Q: The target is a SiaC family regulatory phosphoprotein domain-containing protein from Verrucomicrobiota.

Target sequence: MSPLEIPATDYTPHVFEDSKTGVIWFKGEAYPENASAYFQPIMEWMRSRIGEKQPLKLAFSLDYLNTSSTKALLDLLALLEAYHQQGGKVSVIWYYQSDLEVMKETGEELLHDFSLPRLLEPLGRLT

Starting nanobody, numbered sequentially along the chain: QVQLQESGGGLVQPGGSLRLSCAASGTDGGIFNMGWYRQAPGKERELVASISFLGSLKYAESVEGRFTISRDNVKNTLYLQMNSLKPEDTAMYYCRDRIFKSWGQGTQVTVSS

Backbone model:
Amino acid sequence: MSPLEIPATDYTPHVFEDSKTGVIWFKGEAYPENASAYFQPIMEWMRSRIGEKQPLKLAFSLDYLNTSSTKALLDLLALLEAYHQQGGKVSVIWYYQSDLEVMKETGEELLHDFSLPRLLEPLGRLT
Amino acid sequence: QVQLQESGGGLVQPGGSLRLSCAASGTDGGIFNMGWYRQAPGKERELVASISFLGSLKYAESVEGRFTISRDNVKNTLYLQMNSLKPEDTAMYYCRDRIFKSWGQGTQVTVSS
Repeated sequence: MSPLEIPATDYTPHVFEDSKTGVIWFKGEAYPENASAYFQPIMEWMRSRIGEKQPLKLAFSLDYLNTSSTKALLDLLALLEAYHQQGGKVSVIWYYQSDLEVMKETGEELLHDFSLPRLLEPLGRLT
Repeated sequence: QVQLQESGGGLVQPGGSLRLSCAASGTDGGIFNMGWYRQAPGKERELVASISFLGSLKYAESVEGRFTISRDNVKNTLYLQMNSLKPEDTAMYYCRDRIFKSWGQGTQVTVSS
């Protein structure tokens, strides 16, 4: 399976697998013009890993999501939830800037319906 | 970005029915985690009903069995069907997008004989 590597653009996050940890990162902002098309290869990559029964560890460090990217992210989380329900090893870490409570609340709300293991983690502290 | 507009409130007798609507705009992905809240004079705003992305429903105990939340993603509209209305249901009713934290301006429901 080829490692996942999608460079950031002005409108889309850097999505990549960290070769040392196996963590799949989503870093930046997500407001592509066509979110369905942008996320489709990511979804296909995830389904292939699920078919191989591989563990999936995801980390999100997102500063913004538009409505269509939010839909795509919820679809991704539903895919991961289904894998978890079948006994698949899944975990999600939602990072948020500690001085931006909105992003913590967004993560809580996005994950609210899902039972997969998760952690919400502040990125840093500002004094 | 998501903007919400409630309608369908009004004056109704006890035992009557109303259907509230909440039209969403500024969304190209649809509506997902949505809720109806209400605020009576001198009280805090409280959750009445919610619907999640996966379709999970939650109701306040005081309205369960009488109110029904639903969502139409073709029209990007959230609904609240309110049956068997009681004077205690009198409040300003607000629609909320729980992901983007947007509120509508509210629609008044008054249950009085």

A: All structures and binding effects here are computed rather than measured, and they may be mistaken.

Q: What does F32M+N33S+S56R do to the starting binder?

A: Predicted binding is weaker. In CDR1, Met32 lies against the target's Thr70, Lys71 and Leu74, as Phe32 does. Ser33 keeps a hydrogen bond to target Glu109 but loses the one Asn33 makes to that residue's backbone. In CDR2, Arg56 adds a bond to the backbone of target Asp113. The shorter reach of serine may matter, but the three effects cannot be separated. The starting design remains the template, the best so far and the base for the next variant.

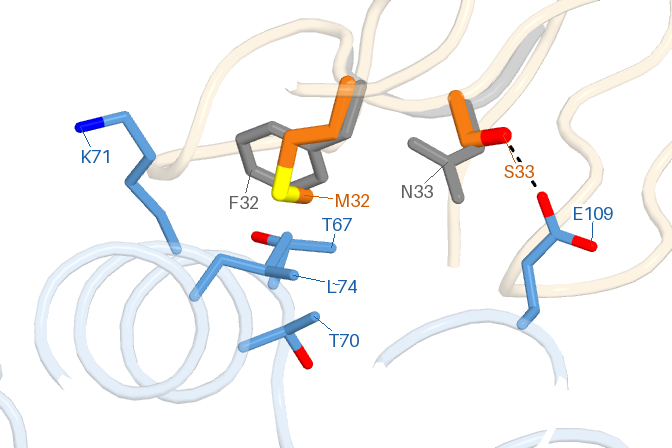
F32M and N33S near target Thr70, Lys71, Leu74 and Glu109, with old side chains gray, new ones orange and target residues blue. The close-ups each come from a single predicted structure, whose polar contacts are dashed; a bond that most other predictions lack is treated as absent in the text.

Q: And F53L+L54K+S56R?

A: It comes out far behind in the prediction, with no reliable bound structure. In the template's CDR2, Phe53 rests on the target's Lys71, Leu74 and Asp75, and Leu54 on its Phe114. Removing a ring and putting a charge beside a hydrophobic partner could both be costly.

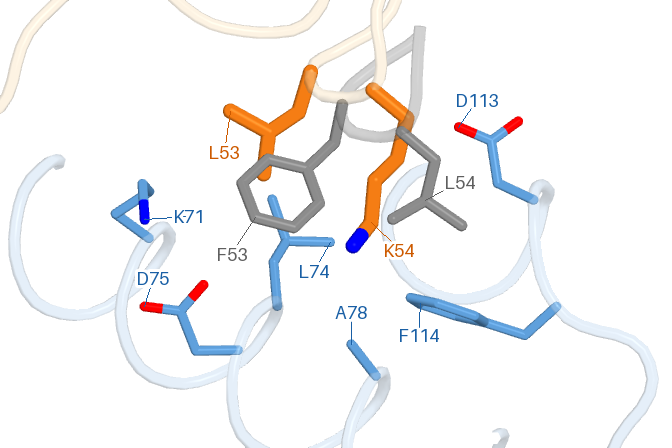
F53L and L54K near target Lys71, Leu74, Asp75 and Phe114.

Q: What about F53I alone?

A: Predicted binding is much weaker, and the binder cannot be placed with confidence. Isoleucine is still hydrophobic, so that property is apparently not enough. The flat ring of Phe53 probably covers the target helix at Lys71, Leu74 and Asp75 in a way a short, branched side chain cannot.

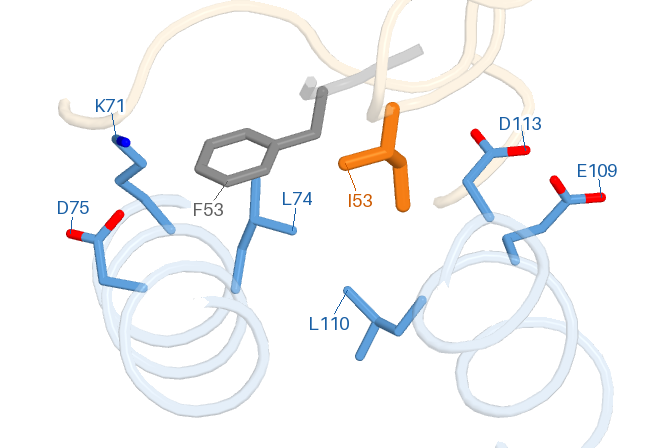
F53I beside target Lys71, Leu74 and Asp75.

Q: How does D28N+R98P+I99L fare?

A: The prediction puts it far behind and leaves its position on the target uncertain. In the template, Asp28 in CDR1 hydrogen-bonds to target Thr67 and Ser68. In CDR3, Arg98 forms a salt bridge with target Glu109, and Ile99 sits against target Thr70, Glu109 and Leu110. Proline may also distort the loop, but no single swap can be blamed.

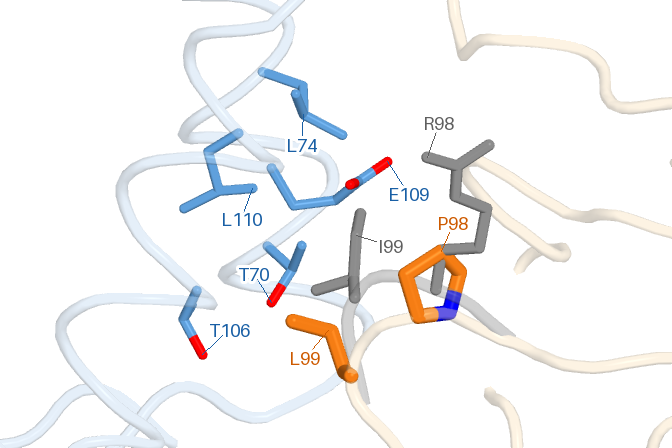
R98P and I99L laid onto the template's pose, near target Thr70, Glu109 and Leu110.

Q: What happens with G29Q?

A: Binding is predicted to be weaker. Gly29 in CDR1 uses its backbone to bond to target Thr67. Gln29 instead leans on target Ser68 and Lys71, and the neighbouring Asp28 loses its bonds to Thr67 and Ser68. Glycine probably permits a close approach or a backbone shape that a side chain disturbs.

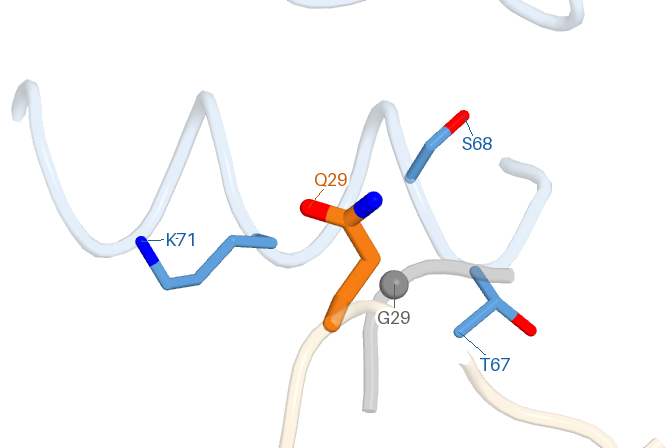
G29Q beside target Thr67, Ser68 and Lys71.

Q: And D28E+F53S+K101E?

A: This variant trails far behind in the prediction, without a dependable pose. It lengthens the hydrogen-bonding Asp28, removes the ring at 53 and reverses the charge of Lys101 in CDR3, which only grazes the target's Glu105 and Glu109. Given F53I, losing the ring may be enough, and a glutamate near two others could add repulsion.

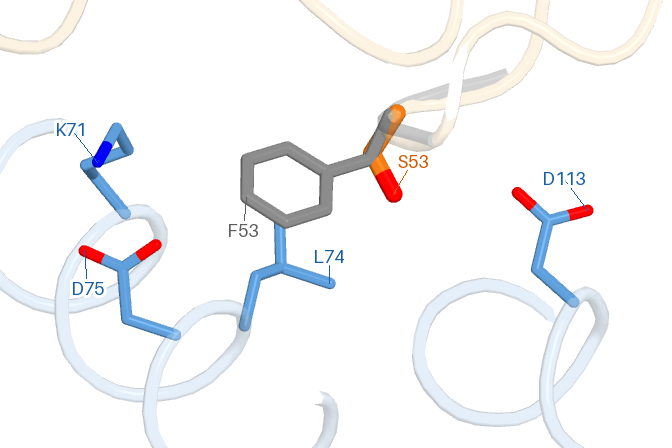
F53S laid onto the template's pose, near target Lys71, Leu74 and Asp75.

Q: What comes of D28G+S52T+R98E?

A: Much weaker predicted binding, and no trustworthy complex. Gly28 has no side chain to bond to target Thr67 and Ser68. Thr52 adds bulk where Ser52 in CDR2 bonds to target Asp113, and Glu98 puts a like charge where Arg98 pairs with target Glu109. Any of these could contribute.

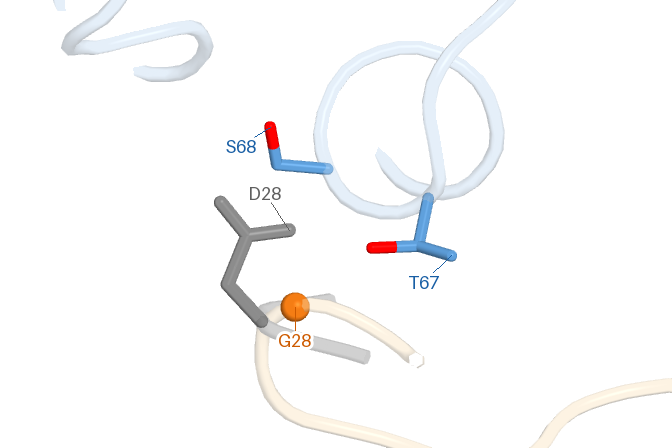
D28G laid onto the template's pose, near target Thr67 and Ser68.

Q: How about F53Y?

A: It comes out ahead in the prediction. Tyr53 still rests on target Leu74 and now hydrogen-bonds to target Asp75, which phenylalanine can only touch. A ring tipped with a hydroxyl seems to suit a patch where a hydrophobic residue adjoins an acidic one. This variant becomes the template.

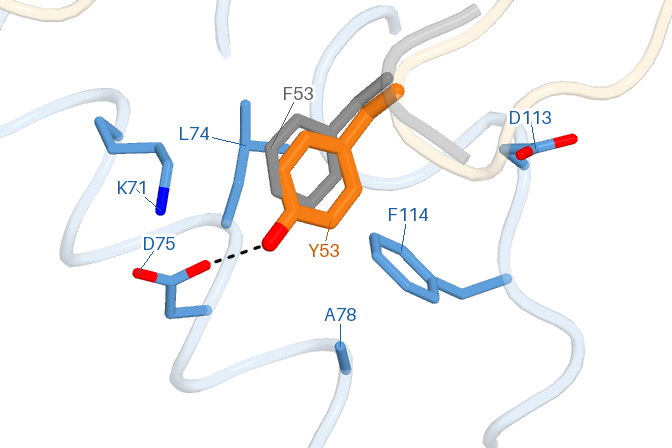
F53Y beside target Lys71, Leu74 and Asp75.

Q: What does F100R do to that template?

A: Predicted binding is much weaker, with no convincing placement of the binder. Phe100 in CDR3 lies against the target's Thr67 and Thr70. Arginine's long, charged side chain may be hard to accommodate by these small, neutral residues, though that is only an inference.

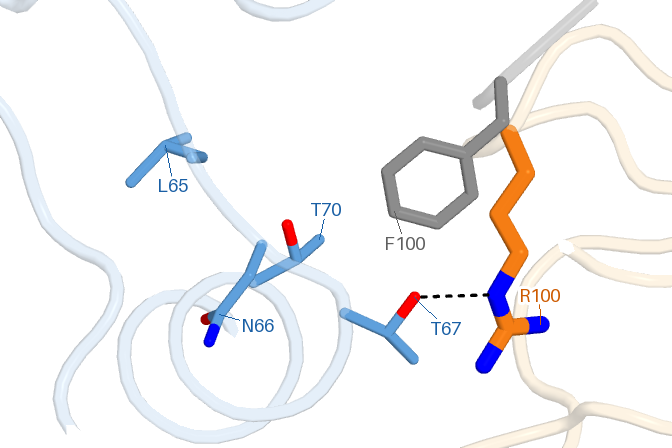
F100R near target Asn66, Thr67 and Thr70.

Q: And G29Q+Y53I+S56K?

A: It lands far behind in the prediction, and its pose is unreliable. Ile53 gives up the ring on target Leu74 and the bond to Asp75, while Ser56 has only a glancing contact with target Asp113 to lose. Gln29 and Ile53 each set the starting design back alone, so they are likelier causes than Lys56.

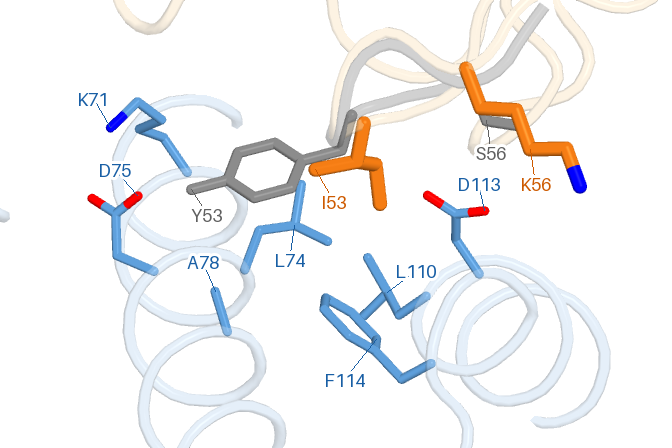
Y53I and S56K laid onto the template's pose, near target Leu74, Asp75 and Asp113.

Q: Where does T27Y+S52R+R98L stand?

A: Predicted binding is stronger. Ser52 bonds to target Asp113, whereas the longer Arg52 forms a salt bridge with target Glu109, bonds to His112 and rests against His112 and Asp113. Leu98 still touches Glu109, so the salt bridge effectively moves from CDR3 to CDR2.

There are costs: Tyr27 in CDR1 only brushes target Thr67, to which Thr27 bonds, and the binder's Asn33 loses its bond to the backbone of Glu109. Arg52 is a plausible source of the gain, but this variant does not isolate it. All three swaps carry forward.

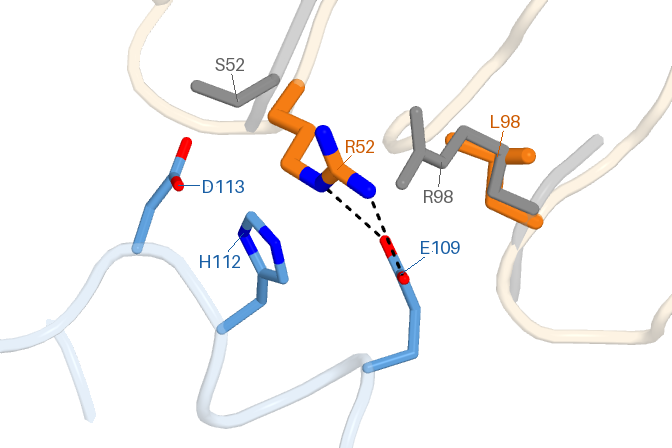
S52R and R98L near target Glu109, His112 and Asp113.

Q: What about N33S by itself?

A: The prediction is for much weaker binding. Asn33 hydrogen-bonds to target Glu109, while Ser33 holds no lasting contact. The binder's Leu98 and Ile99 also slip off Glu109, and Ser56 loses a bond to target Asp113, although Asp28 gains bonds at the other end of the site. Asparagine's longer reach may help seat the surrounding loops.

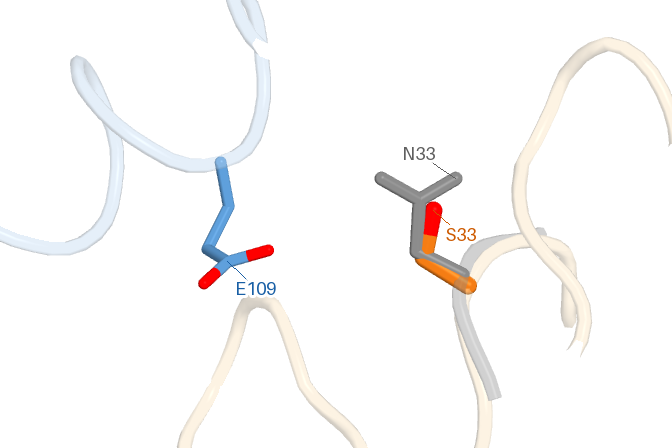
N33S beside target Glu109.

Q: How does I31L+F32L+F100N compare?

A: This one moves ahead in the prediction. Position 31 has no stable contact before or after. Leu32 fits against target Thr70 as well as the Lys71 and Leu74 that Phe32 touches in this template. Asn100 leaves target Thr67 and Thr70 and just skims Val102 and Thr106, while the binder's Asp28 gains hydrogen bonds to target Asn66, Thr67 and Ser68.

Smaller side chains may let CDR1 settle closer, but the credit belongs to the set, which is carried into the template. Position 100 evidently can do without a ring in this setting, so the trouble with F100R may lie in arginine itself.

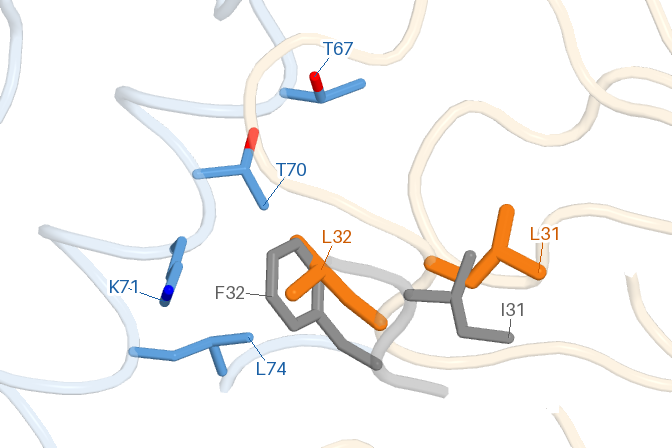
F32L and I31L near target Thr67, Thr70, Lys71 and Leu74.

Q: And N33F?

A: Predicted binding is much weaker. Phe33 reaches target Leu74 and Leu110 but cannot make Asn33's hydrogen bond to Glu109. The binder's Arg52 gains polar contacts, yet Asp28, Tyr53 and Leu98 each lose a contact. With serine also faring poorly, the position seems to need both the size and the polarity of asparagine.

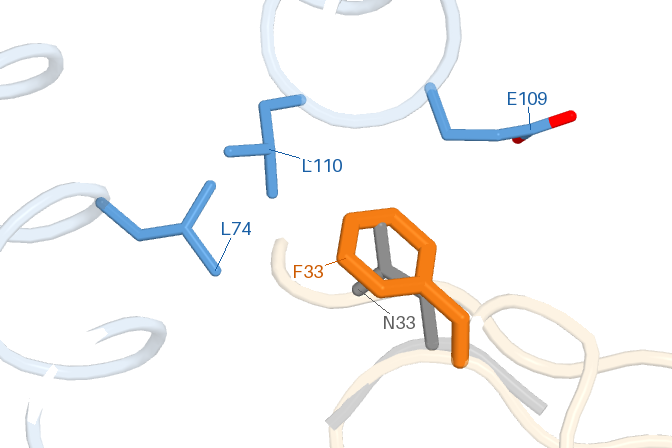
N33F among target Leu74, Glu109 and Leu110.

Q: What does Y53L give?

A: A variant far behind in the prediction, with no credible binding pose. Leucine can reproduce neither the broad face Tyr53 lays on target Lys71, Leu74 and Asp75 nor its hydrogen bond to Asp75. Phenylalanine holds a pose without that bond, so the ring is probably the greater loss.

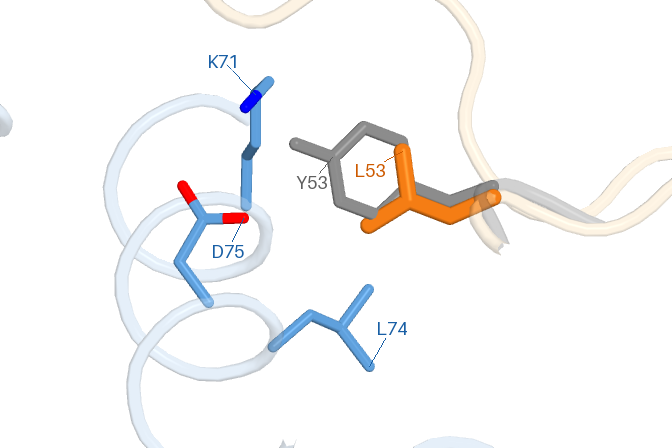
Y53L beside target Lys71, Leu74 and Asp75.

Q: What is the effect of G29E?

A: Predicted binding is weaker. Glu29 touches target Thr67 and Ser68 but loses glycine's backbone bond to Thr67. The binder's Tyr27 also leaves Thr67, and Asp28 loses bonds to Asn66 and Thr67, which added contacts in CDR2 apparently do not offset. As with glutamine, a side chain here seems to unsettle the loop.

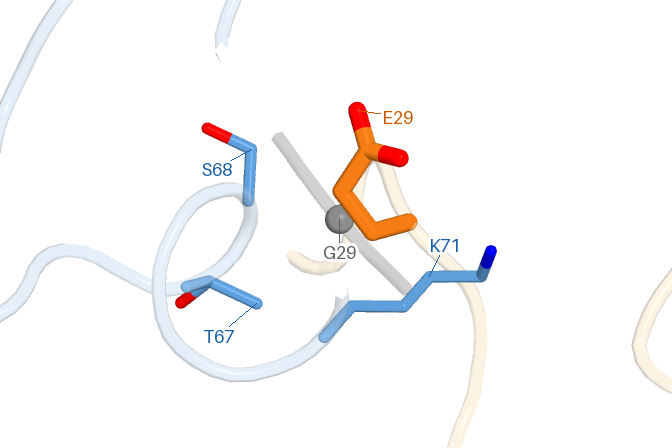
G29E beside target Thr67, Ser68 and Lys71.

Q: And L32I?

A: It comes out behind in the prediction. Ile32 meets the same target residues as Leu32: Thr70, Lys71 and Leu74. The binder's Asp28 loses its bond to target Asn66, while Asn33, Arg52 and Tyr53 gain packing. These contacts do not clearly explain the result, though branching next to the backbone could shift CDR1.

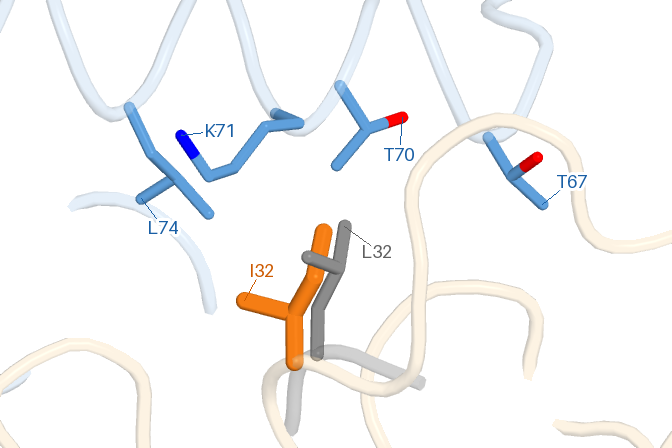
L32I against target Thr70, Lys71 and Leu74.

Q: What does R52S do?

A: It makes predicted binding much weaker. Ser52 bonds to target Asp113 but gives up arginine's salt bridge with Glu109 and its hold on His112. The binder's Asp28 and Lys101 also lose contacts. This isolates Arg52 as important in the template, perhaps because Leu98 cannot supply a positive partner for Glu109.

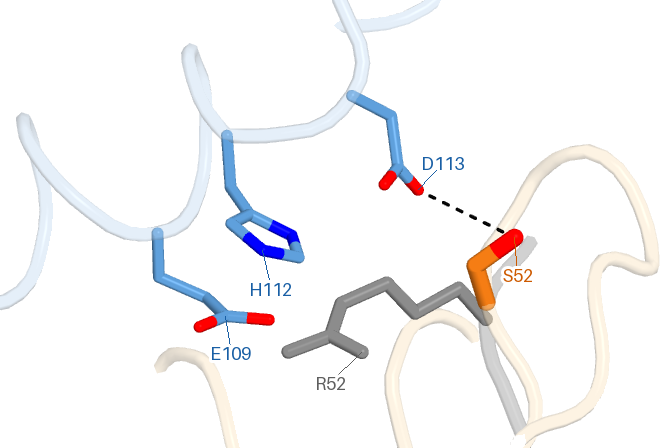
R52S near target Glu109, His112 and Asp113.

Q: Which design is best overall?

A: The template carrying T27Y+I31L+F32L+S52R+F53Y+R98L+F100N. It comes out far ahead of the start in the prediction, and its interface is modelled with confidence.

Its sequence is: QVQLQESGGGLVQPGGSLRLSCAASGYDGGLLNMGWYRQAPGKERELVASIRYLGSLKYAESVEGRFTISRDNVKNTLYLQMNSLKPEDTAMYYCRDLINKSWGQGTQVTVSS

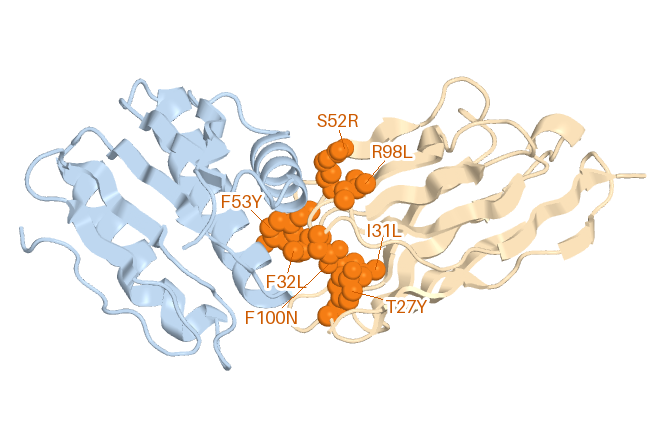
The whole final complex, with the target pale blue, the binder pale orange and side chains that differ from the start shown as orange spheres.

Q: What does this target want from a binder?

A: The predictions favor an aromatic ring at binder position 53, over the target's Lys71, Leu74 and Asp75, with tyrosine preferred for its bond to Asp75. At target Glu109 they favor two partners: Asn33 for a hydrogen bond, and Arg52 for a salt bridge and its reach to His112. In CDR1, they favor Gly29 beside Asp28, which together bond to the target's stretch from Asn66 to Ser68, and leucine over isoleucine at 32.

The binder's Leu54 and Ile99 supply hydrophobic contact with target Phe114 and Leu110 respectively, although neither they nor Asp28 are swapped alone. The separate worth of Tyr27, Leu31, Leu98 and Asn100 is also unsettled.

The predictions argue against non-aromatic residues at 53, serine or phenylalanine at 33, glutamine or glutamate at 29, arginine at 100, and serine at 52 once Arg98 is gone. New contacts tend not to pay when they displace the hydrogen bonds to target Thr67 or Glu109.